# Fitting a helix to an EthD domain

How does a small protein grip a surface where greasy side chains, exposed backbone and charges lie side by side? Covering the nonpolar parts is favorable, but any polar group stripped of water needs a new partner. That is the problem posed by our target, an EthD domain-containing protein from Pleosporales, to a minibinder of 80 residues.

The target sequence: MSGAQILVLYPRKDGATFNKDYYLATHMPLVKKHWEKHGLSSYKVSELNADGPYTFVVVMQFESYEGFGAAGADPGTKEIMDDVANFSSEAPVLLHGGVIGSG

The starting binder: SRIIRKAEKALRDLYRKVDAGDVDYEKIVENLENMLKELEEAAKKETNPTIKGIIPLLAHLHKQAIRVYKKKLAAWRASQ

Structure prediction before any mutation:
């Protein structure tokens, strides 16, 4: 089994808002609280280049796809998802895939 | 699985329409609510451990989108 990489991207639109201080100080610790036990091993948050279609991305690493699946089923995941309204006006995009290499 | 692919296509189709400026908020909410019902029924029956967890996550993503687009629909209606 190989690890999984999860990307959550927040759309750039006129009038859209994203509270990055809340995201870093509150939301991501909440994600870690619930998902670390399922193999979430690291995450990196980036503020993306201005002219693109997204403003922020988190890239999350899971030790396995099974762990990612278990995270999705965790009771705390409702709390994570409900928290998005506290920092983003827009619904995010979620991408996921298997890791096929690293350096 | 067929249900995961259908749910992911529904979100992809939504993002494509919004990016193109083709935003019918009522249709968006209706389509999302219909897909959410299918996801919730599928979650009750699924036994594959990985698929079992991805279905609820997709259901949560649909709930998030429904919340956002219901708010946008209300704002649009108030502006008419």
């Amino acid at each position: 089994m190989s690890g999984a990489q999860i990307l959550v991207l927040y759309p750039r639109k006129d009038g859209a808002t994203f509270n990055k201080d809340y995201y870093l100080a509150t939301h991501m610790p909440l994600v870690k609280k619930h998902w670390e036990k399922h193999g979430l091993s690291s995450y990196k948050v980036s503020e993306l280049n201005a002219d693109g279609p997204y403003t922020f991305v988190v890239v999350m690493q899971f030790e396995s796809y099974e762990g990612f699946g278990a995270a999705g089923a965790d009771p705390g995941t409702k709390e994570i998802m409900d928290d998005v309204a506290n920092f983003s006006s827009e619904a995010p995009v979620l991408l996921h895939g298997g890791v096929i290499g690293s350096g | 699985s067929r249900i995961i692919r259908k749910a992911e296509k529904a979100l992809r189709d939504l993002y494509r329409k919004v990016d193109a400026g083709d935003v019918d908020y009522e249709k968006i909410v209706e389509n999302l609510e219909n897909m959410l019902k299918e996801l919730e029924e599928a979650a009750k029956k699924e036994t594959n451990p990985t698929i079992k967890g991805i279905i609820p996550l997709l259901a949560h993503l649909h709930k998030q989108a429904i919340r956002v687009y219901k708010k946008k629909l209300a704002a649009w209606r108030a502006s008419q």

Every structure here, and every gain, loss or tie, is computed rather than measured.

At the start, the binder's third helix runs from target Tyr65 and Phe68, past Met81, to the loop holding Glu90, Ala91 and Pro92. Its first helix adds Glu8 and Tyr15, which reach target His96 and Val93. Each variant is made from the best design so far, the incumbent, and compared with it. Edited residues always belong to the binder.

## 1. Threonine 50 to aspartate

We begin with threonine 50 to aspartate, and predicted binding is essentially unchanged. Early in the third helix, the threonine rests against target Tyr65, whereas the aspartate only grazes target Glu66. That packing seems to be worth little, and the starting design remains the incumbent.

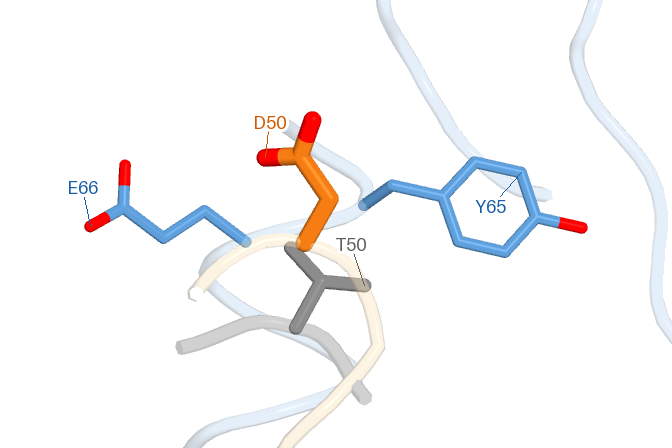
Threonine 50 to aspartate near target Tyr65 and Glu66, with the old side chain gray, the new one orange and target residues blue. These views use one predicted model apiece and draw its polar contacts as dashes; the text follows the consensus of the predictions, so the two can differ.

## 2. Isoleucine 54 to phenylalanine

Changing isoleucine 54 to phenylalanine, a turn further along, gives a predicted gain. The isoleucine touches target Phe68, while the ring also reaches target Tyr65 and Gly69. Broader coverage of this aromatic patch plausibly helps in this background, and the variant becomes the incumbent.

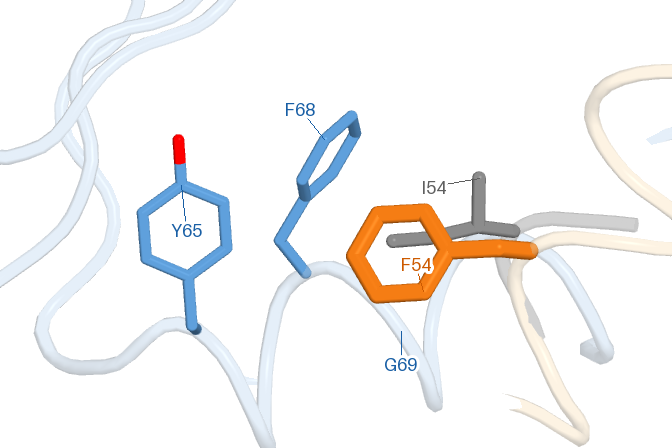
Isoleucine 54 to phenylalanine, with target Tyr65, Phe68 and Gly69.

## 3. Phenylalanine 54 to serine, valine 68 to isoleucine

Pairing phenylalanine 54 to serine with valine 68 to isoleucine brings a large predicted loss. The small, polar serine loses hold of the aromatic patch, while isoleucine meets target Ala91 as valine does. Suspicion falls on the serine, though the edits are not separated. Neither is kept.

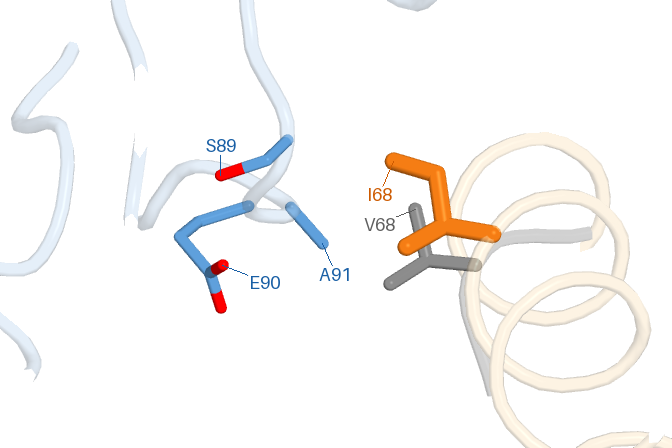
Valine 68 to isoleucine, with target Ser89, Glu90 and Ala91.

## 4. Proline 56 to isoleucine, alanine 65 to tyrosine

With proline 56 to isoleucine and alanine 65 to tyrosine, predicted binding is greatly improved. Position 56 touches target Ala73 either way. At binder position 65, alanine only brushes target Ala91, but tyrosine lies against Ala91 and Pro92 and hydrogen-bonds to the Pro92 backbone. Nearby, binder Leu61 shifts from target Met81 and Leu94 to Pro92.

The added loop contacts may help. So may removing proline, which lacks the amide hydrogen that a helix uses for its backbone bonds. We cannot divide the credit, and both edits enter the incumbent.

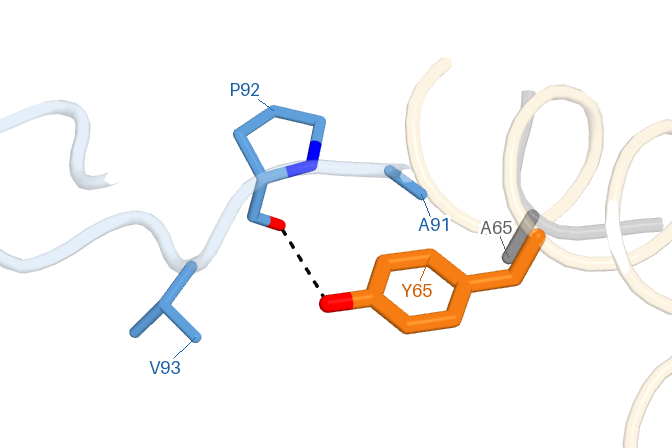
Alanine 65 to tyrosine, with target Ala91, Pro92 and Val93.

## 5. Histidine 60 to proline, glutamine 64 to valine

Next come histidine 60 to proline and glutamine 64 to valine, and predicted binding is reduced. Histidine spans target Thr77, Lys78 and Met81; proline retains only Met81. Valine keeps the glutamine's partners, target Met81 and Val84, and adds Ala91. A mid-helix proline is a plausible culprit, but either edit could contribute, and both are dropped.

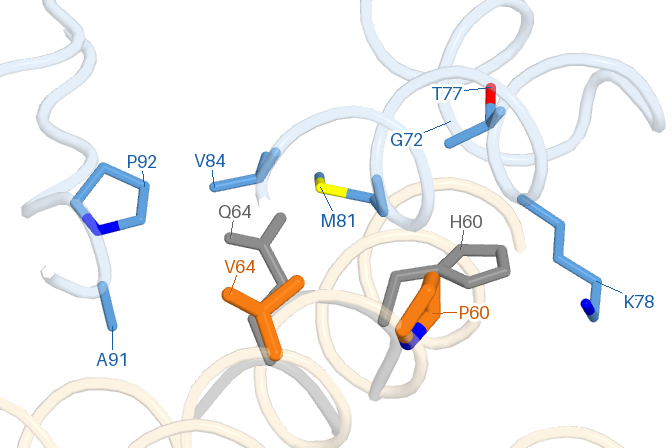
Histidine 60 to proline and glutamine 64 to valine, with target Thr77, Lys78, Met81, Val84 and Ala91.

## 6. Histidine 60 to leucine

Histidine 60 to leucine leaves predicted binding about level. Leucine covers the same target residues, Thr77, Lys78 and Met81, which suggests that filling this space matters more than the polar nitrogens of the histidine ring. The incumbent stands.

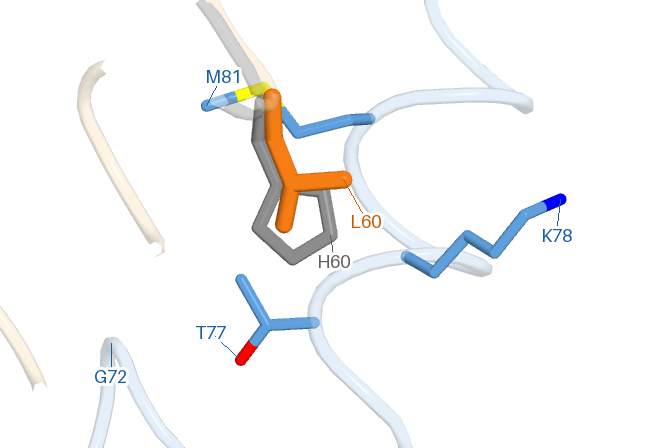
Histidine 60 to leucine, with target Thr77, Lys78 and Met81.

## 7. Arginine 67 to tyrosine

Switching arginine 67 to tyrosine makes no appreciable difference to predicted binding. Both side chains lean on target Ala85, so a positive charge appears dispensable here. The incumbent keeps its arginine.

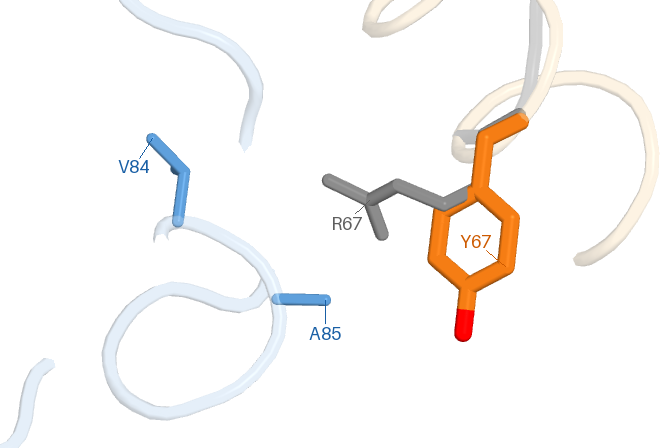
Arginine 67 to tyrosine, with target Val84 and Ala85.

## 8. Glycine 53 to serine

Glycine 53 to serine produces a large predicted loss. Glycine lightly touches Gly69, Gly72 and Ala73 on a target helix. Serine presses on Gly69 and hydrogen-bonds to its backbone, but binder Leu57 and His60 both lose target Met81. Probably even a small side chain wedges the helices apart, at a cost that a new hydrogen bond cannot repay. Glycine stays.

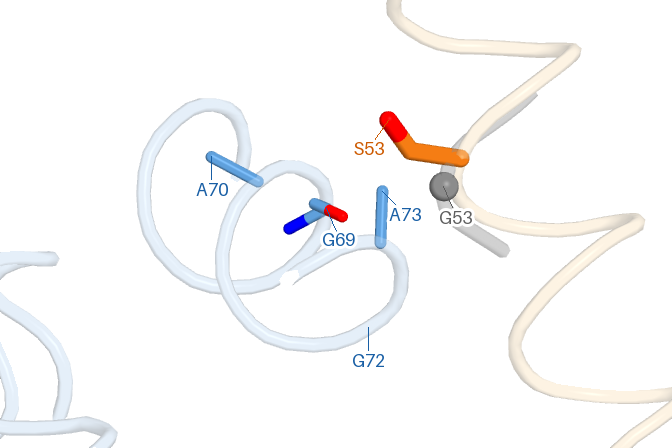
Glycine 53 to serine, with target Gly69, Gly72 and Ala73.

## 9. Phenylalanine 54 to glutamate, leucine 61 to phenylalanine

Together, phenylalanine 54 to glutamate and leucine 61 to phenylalanine leave predicted binding roughly unchanged. Glutamate keeps target Tyr65 and Phe68 but gives up Gly69. At position 61, where leucine touches target Pro92, the ring also reaches target Val8, Met81 and Leu94. The edits may offset each other, or each may matter little. Neither is carried forward.

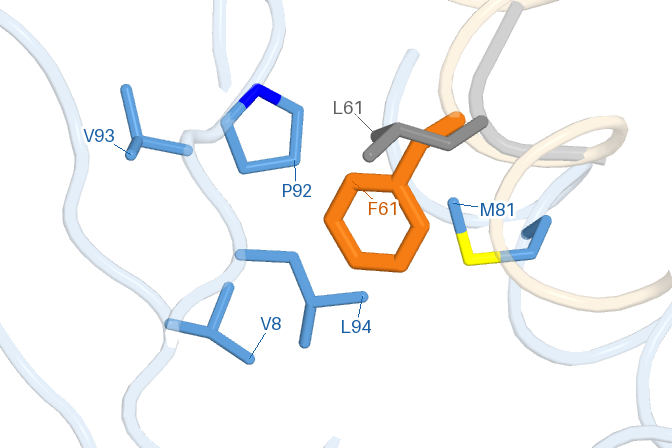
Leucine 61 to phenylalanine, with target Val8, Met81, Pro92 and Leu94.

## 10. Glutamine 64 to serine, tyrosine 69 to valine

When we combine glutamine 64 to serine with tyrosine 69 to valine, predicted binding is sharply reduced. Serine gives up target Met81 and Val84 and merely skims Ala91, while valine cannot make the tyrosine's hydrogen bond to target Lys13. Either shortened side chain could account for the loss, and the incumbent holds.

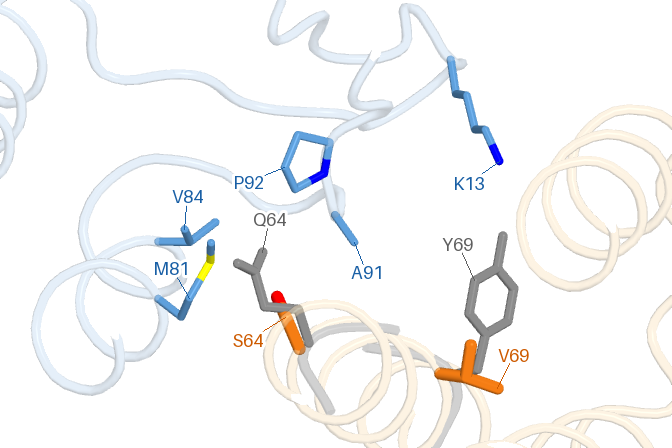
Glutamine 64 to serine and tyrosine 69 to valine, with target Lys13, Met81, Val84 and Ala91.

## 11. Phenylalanine 54 to isoleucine

Returning phenylalanine 54 to isoleucine yields a predicted gain and a new incumbent. Isoleucine holds target Tyr65 and Phe68 while releasing Gly69. Around it, binder Thr50 picks up target Tyr65, and binder Leu57 trades target Gly72 and Met81 for Trp35 and Leu94.

Notice that this reverses the preference in variant 2. Binder positions 56 and 65 have changed in between, so the better shape at 54 may depend on how the whole helix sits.

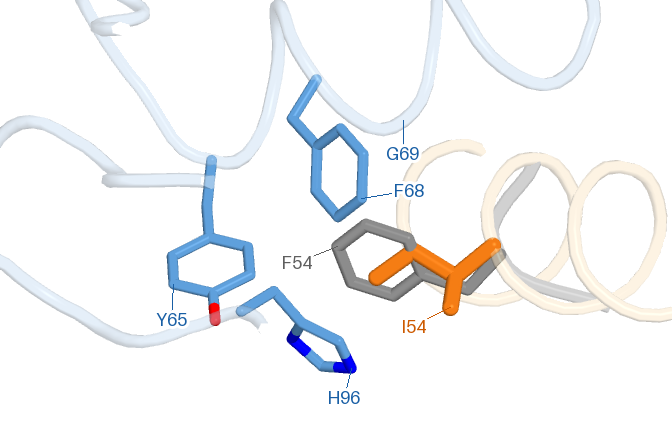
Phenylalanine 54 to isoleucine, with target Tyr65, Phe68 and Gly69.

## 12. Tyrosine 65 to glutamate

Changing the binder's tyrosine 65 to glutamate is about neutral for predicted binding. Glutamate still touches target Ala91 but loses both the packing and the backbone hydrogen bond at target Pro92. Those contacts therefore look less important than variant 4 might suggest. The incumbent retains tyrosine.

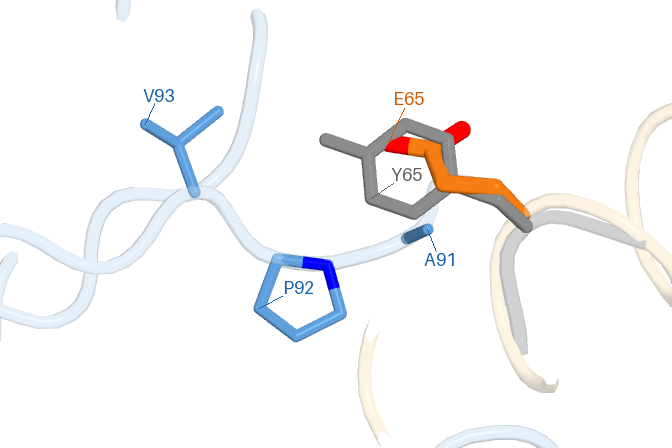
Binder tyrosine 65 to glutamate, with target Ala91, Pro92 and Val93.

## 13. Glycine 53 to serine

On the present incumbent, glycine 53 to serine again causes a large predicted loss and is dropped. Serine makes the same hydrogen bond to the target Gly69 backbone, but now binder Thr50 and Ile54 come away from target Tyr65. Different contacts suffer in the two backgrounds, and crowding at position 53 would explain both.

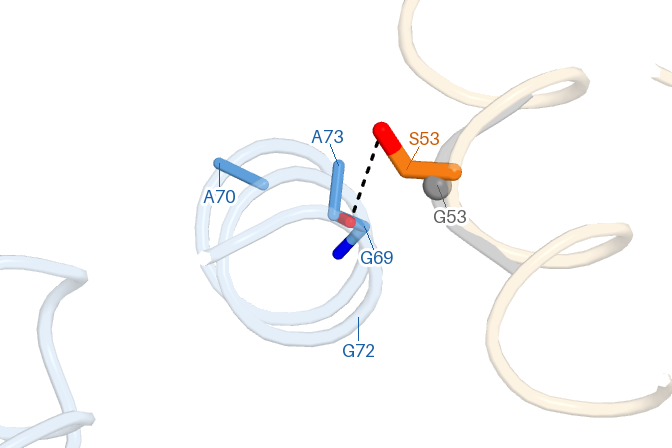
Glycine 53 to serine, with target Gly69, Ala70, Gly72 and Ala73.

## 14. Valine 68 to glutamate

With valine 68 to glutamate, predicted binding is reduced. Valine sits against target Ala91. Glutamate hydrogen-bonds to that residue's backbone but brings its negative charge close to target Glu90, and binder Gln64 loses its hold on target Met81. Repulsion and lost packing probably outweigh the new bond, so valine remains.

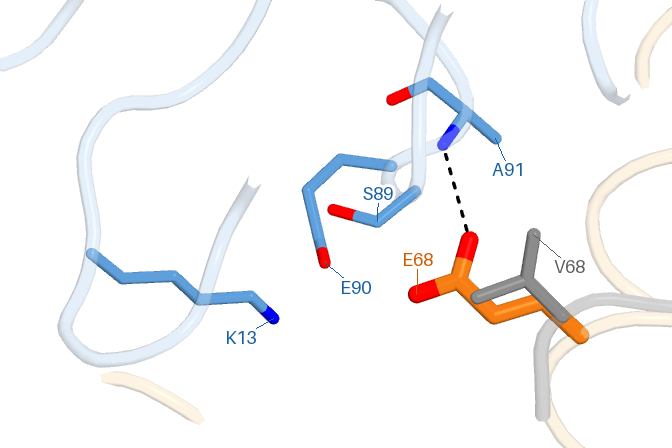
Valine 68 to glutamate, with target Lys13, Glu90 and Ala91.

## 15. Lysine 72 to arginine

Lysine 72 to arginine scarcely moves predicted binding. Late in the third helix, either residue forms a salt bridge with target Glu90, though arginine also approaches the positive charge of target Lys13. Both bases seem to serve, and the incumbent keeps lysine.

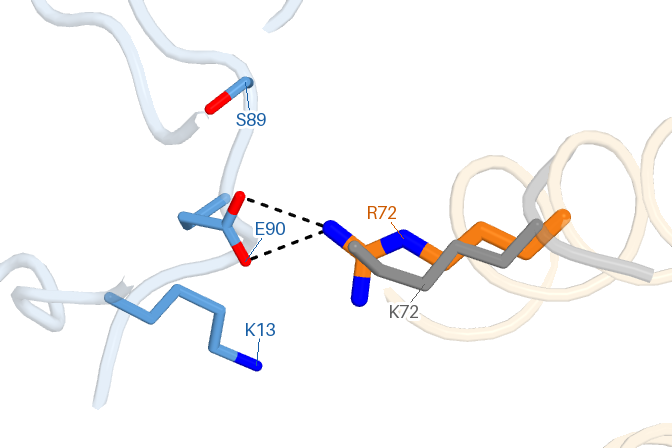
Lysine 72 to arginine, with target Lys13, Ser89 and Glu90.

## 16. Isoleucine 56 to lysine

After the edit of isoleucine 56 to lysine, predicted binding is much the same, and isoleucine stays. Lysine touches target Ala73, as isoleucine and proline do. This tolerance fits the idea that variant 4 benefits from losing proline, though it does not prove it.

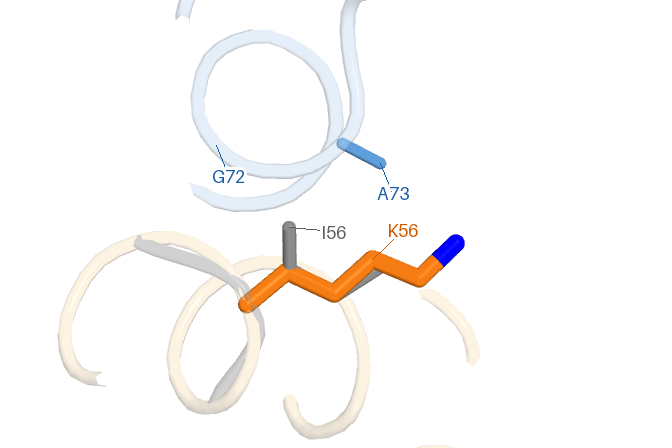
Isoleucine 56 to lysine, with target Gly72 and Ala73.

## 17. Glycine 53 to threonine, histidine 60 to arginine

Glycine 53 to threonine, together with histidine 60 to arginine, gives a large predicted loss. The binder cannot be placed reliably on the target, so we have no new contacts to read. A branched threonine would be expected to crowd the target helix as serine seems to, but arginine may share the blame. Neither edit survives.

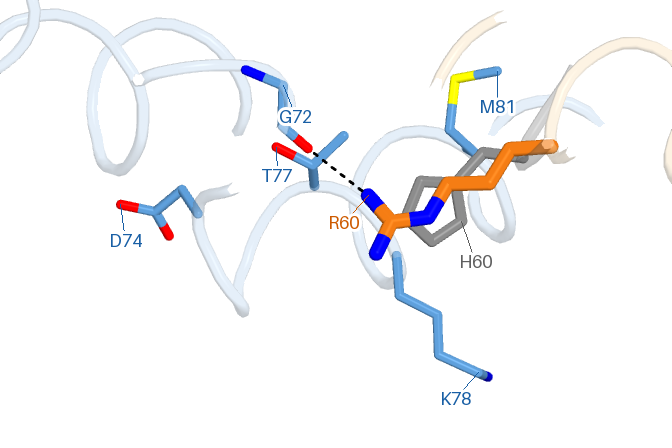
Histidine 60 to arginine, with target Asp74, Thr77, Lys78 and Met81.

## 18. Isoleucine 55 to threonine, histidine 60 to leucine

For isoleucine 55 to threonine plus histidine 60 to leucine, predicted binding is effectively unchanged. Position 55 makes no lasting target contact with either side chain, and leucine again takes over the histidine's contacts with target Thr77, Lys78 and Met81. This agrees with variant 6, and the incumbent stands.

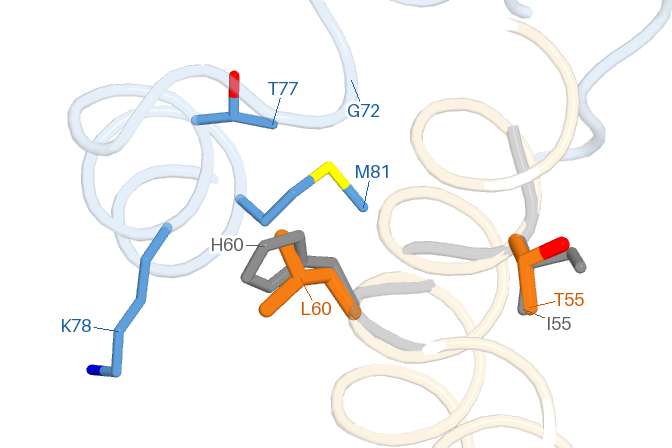
Isoleucine 55 to threonine and histidine 60 to leucine, with target Thr77, Lys78 and Met81.

## 19. Isoleucine 54 to glutamate

Isoleucine 54 to glutamate brings a predicted loss and is not kept. Glutamate retains target Phe68 but loses target Tyr65, and a carboxylate probably suits this aromatic patch less well than isoleucine does. The tie in variant 9 is no contradiction: there, glutamate replaces phenylalanine and comes with a second edit.

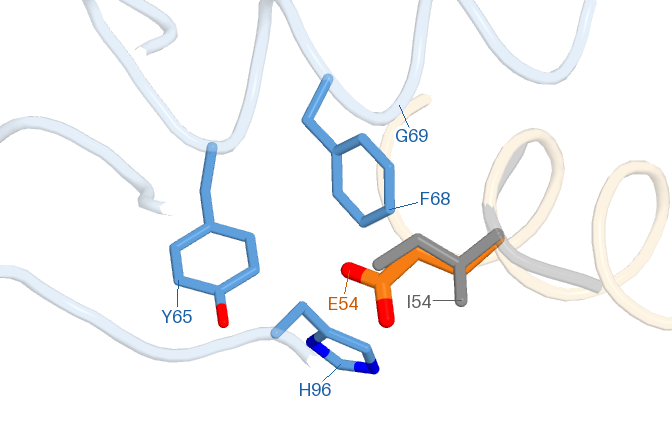
Isoleucine 54 to glutamate, with target Tyr65, Phe68 and Gly69.

## What this target wants from a binder

The best design overall is variant 11, with a confidently modelled interface and a large predicted gain over the start. Because position 54 returns to isoleucine, its only net edits are proline 56 to isoleucine and alanine 65 to tyrosine.

Its sequence: SRIIRKAEKALRDLYRKVDAGDVDYEKIVENLENMLKELEEAAKKETNPTIKGIIILLAHLHKQYIRVYKKKLAAWRASQ

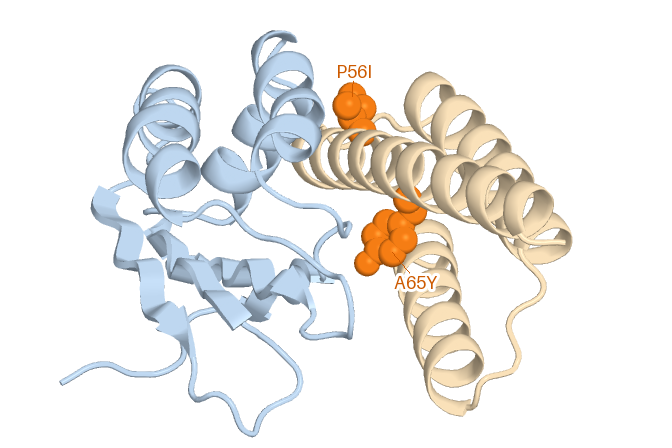
The whole final complex, with the target pale blue, the binder pale orange and the side chains that differ from the start as orange spheres.

The predictions favor a helix that approaches the target closely, with glycine at binder position 53 and a substantial hydrophobic side chain at 54 against target Tyr65 and Phe68. Isoleucine does best there in the final background. Binder Leu57 and Leu61 continue the nonpolar stripe over target Trp35, Leu94, Met81 and Pro92. Histidine or leucine serves at binder position 60, and binder Gln64 reaches both the side chain and backbone of target Met81, though it is only ever varied alongside another edit.

At the target's loop, the predictions favor valine over glutamate at binder position 68, and accept lysine or arginine at 72 opposite target Glu90. Binder Glu8 and Tyr15 add contacts from the first helix, but like Leu57 they go untested. Binder positions 50, 56, 65 and 67 each tolerate a quite different side chain.

The predictions argue against adding bulk at binder position 53, against glutamate at 54 or 68 in the final design and, less directly, against serine at 54, proline within the helix, and shortening 64 and 69 together. Above all, they favor keeping the helix closely packed over adding a hydrogen bond that disturbs its fit.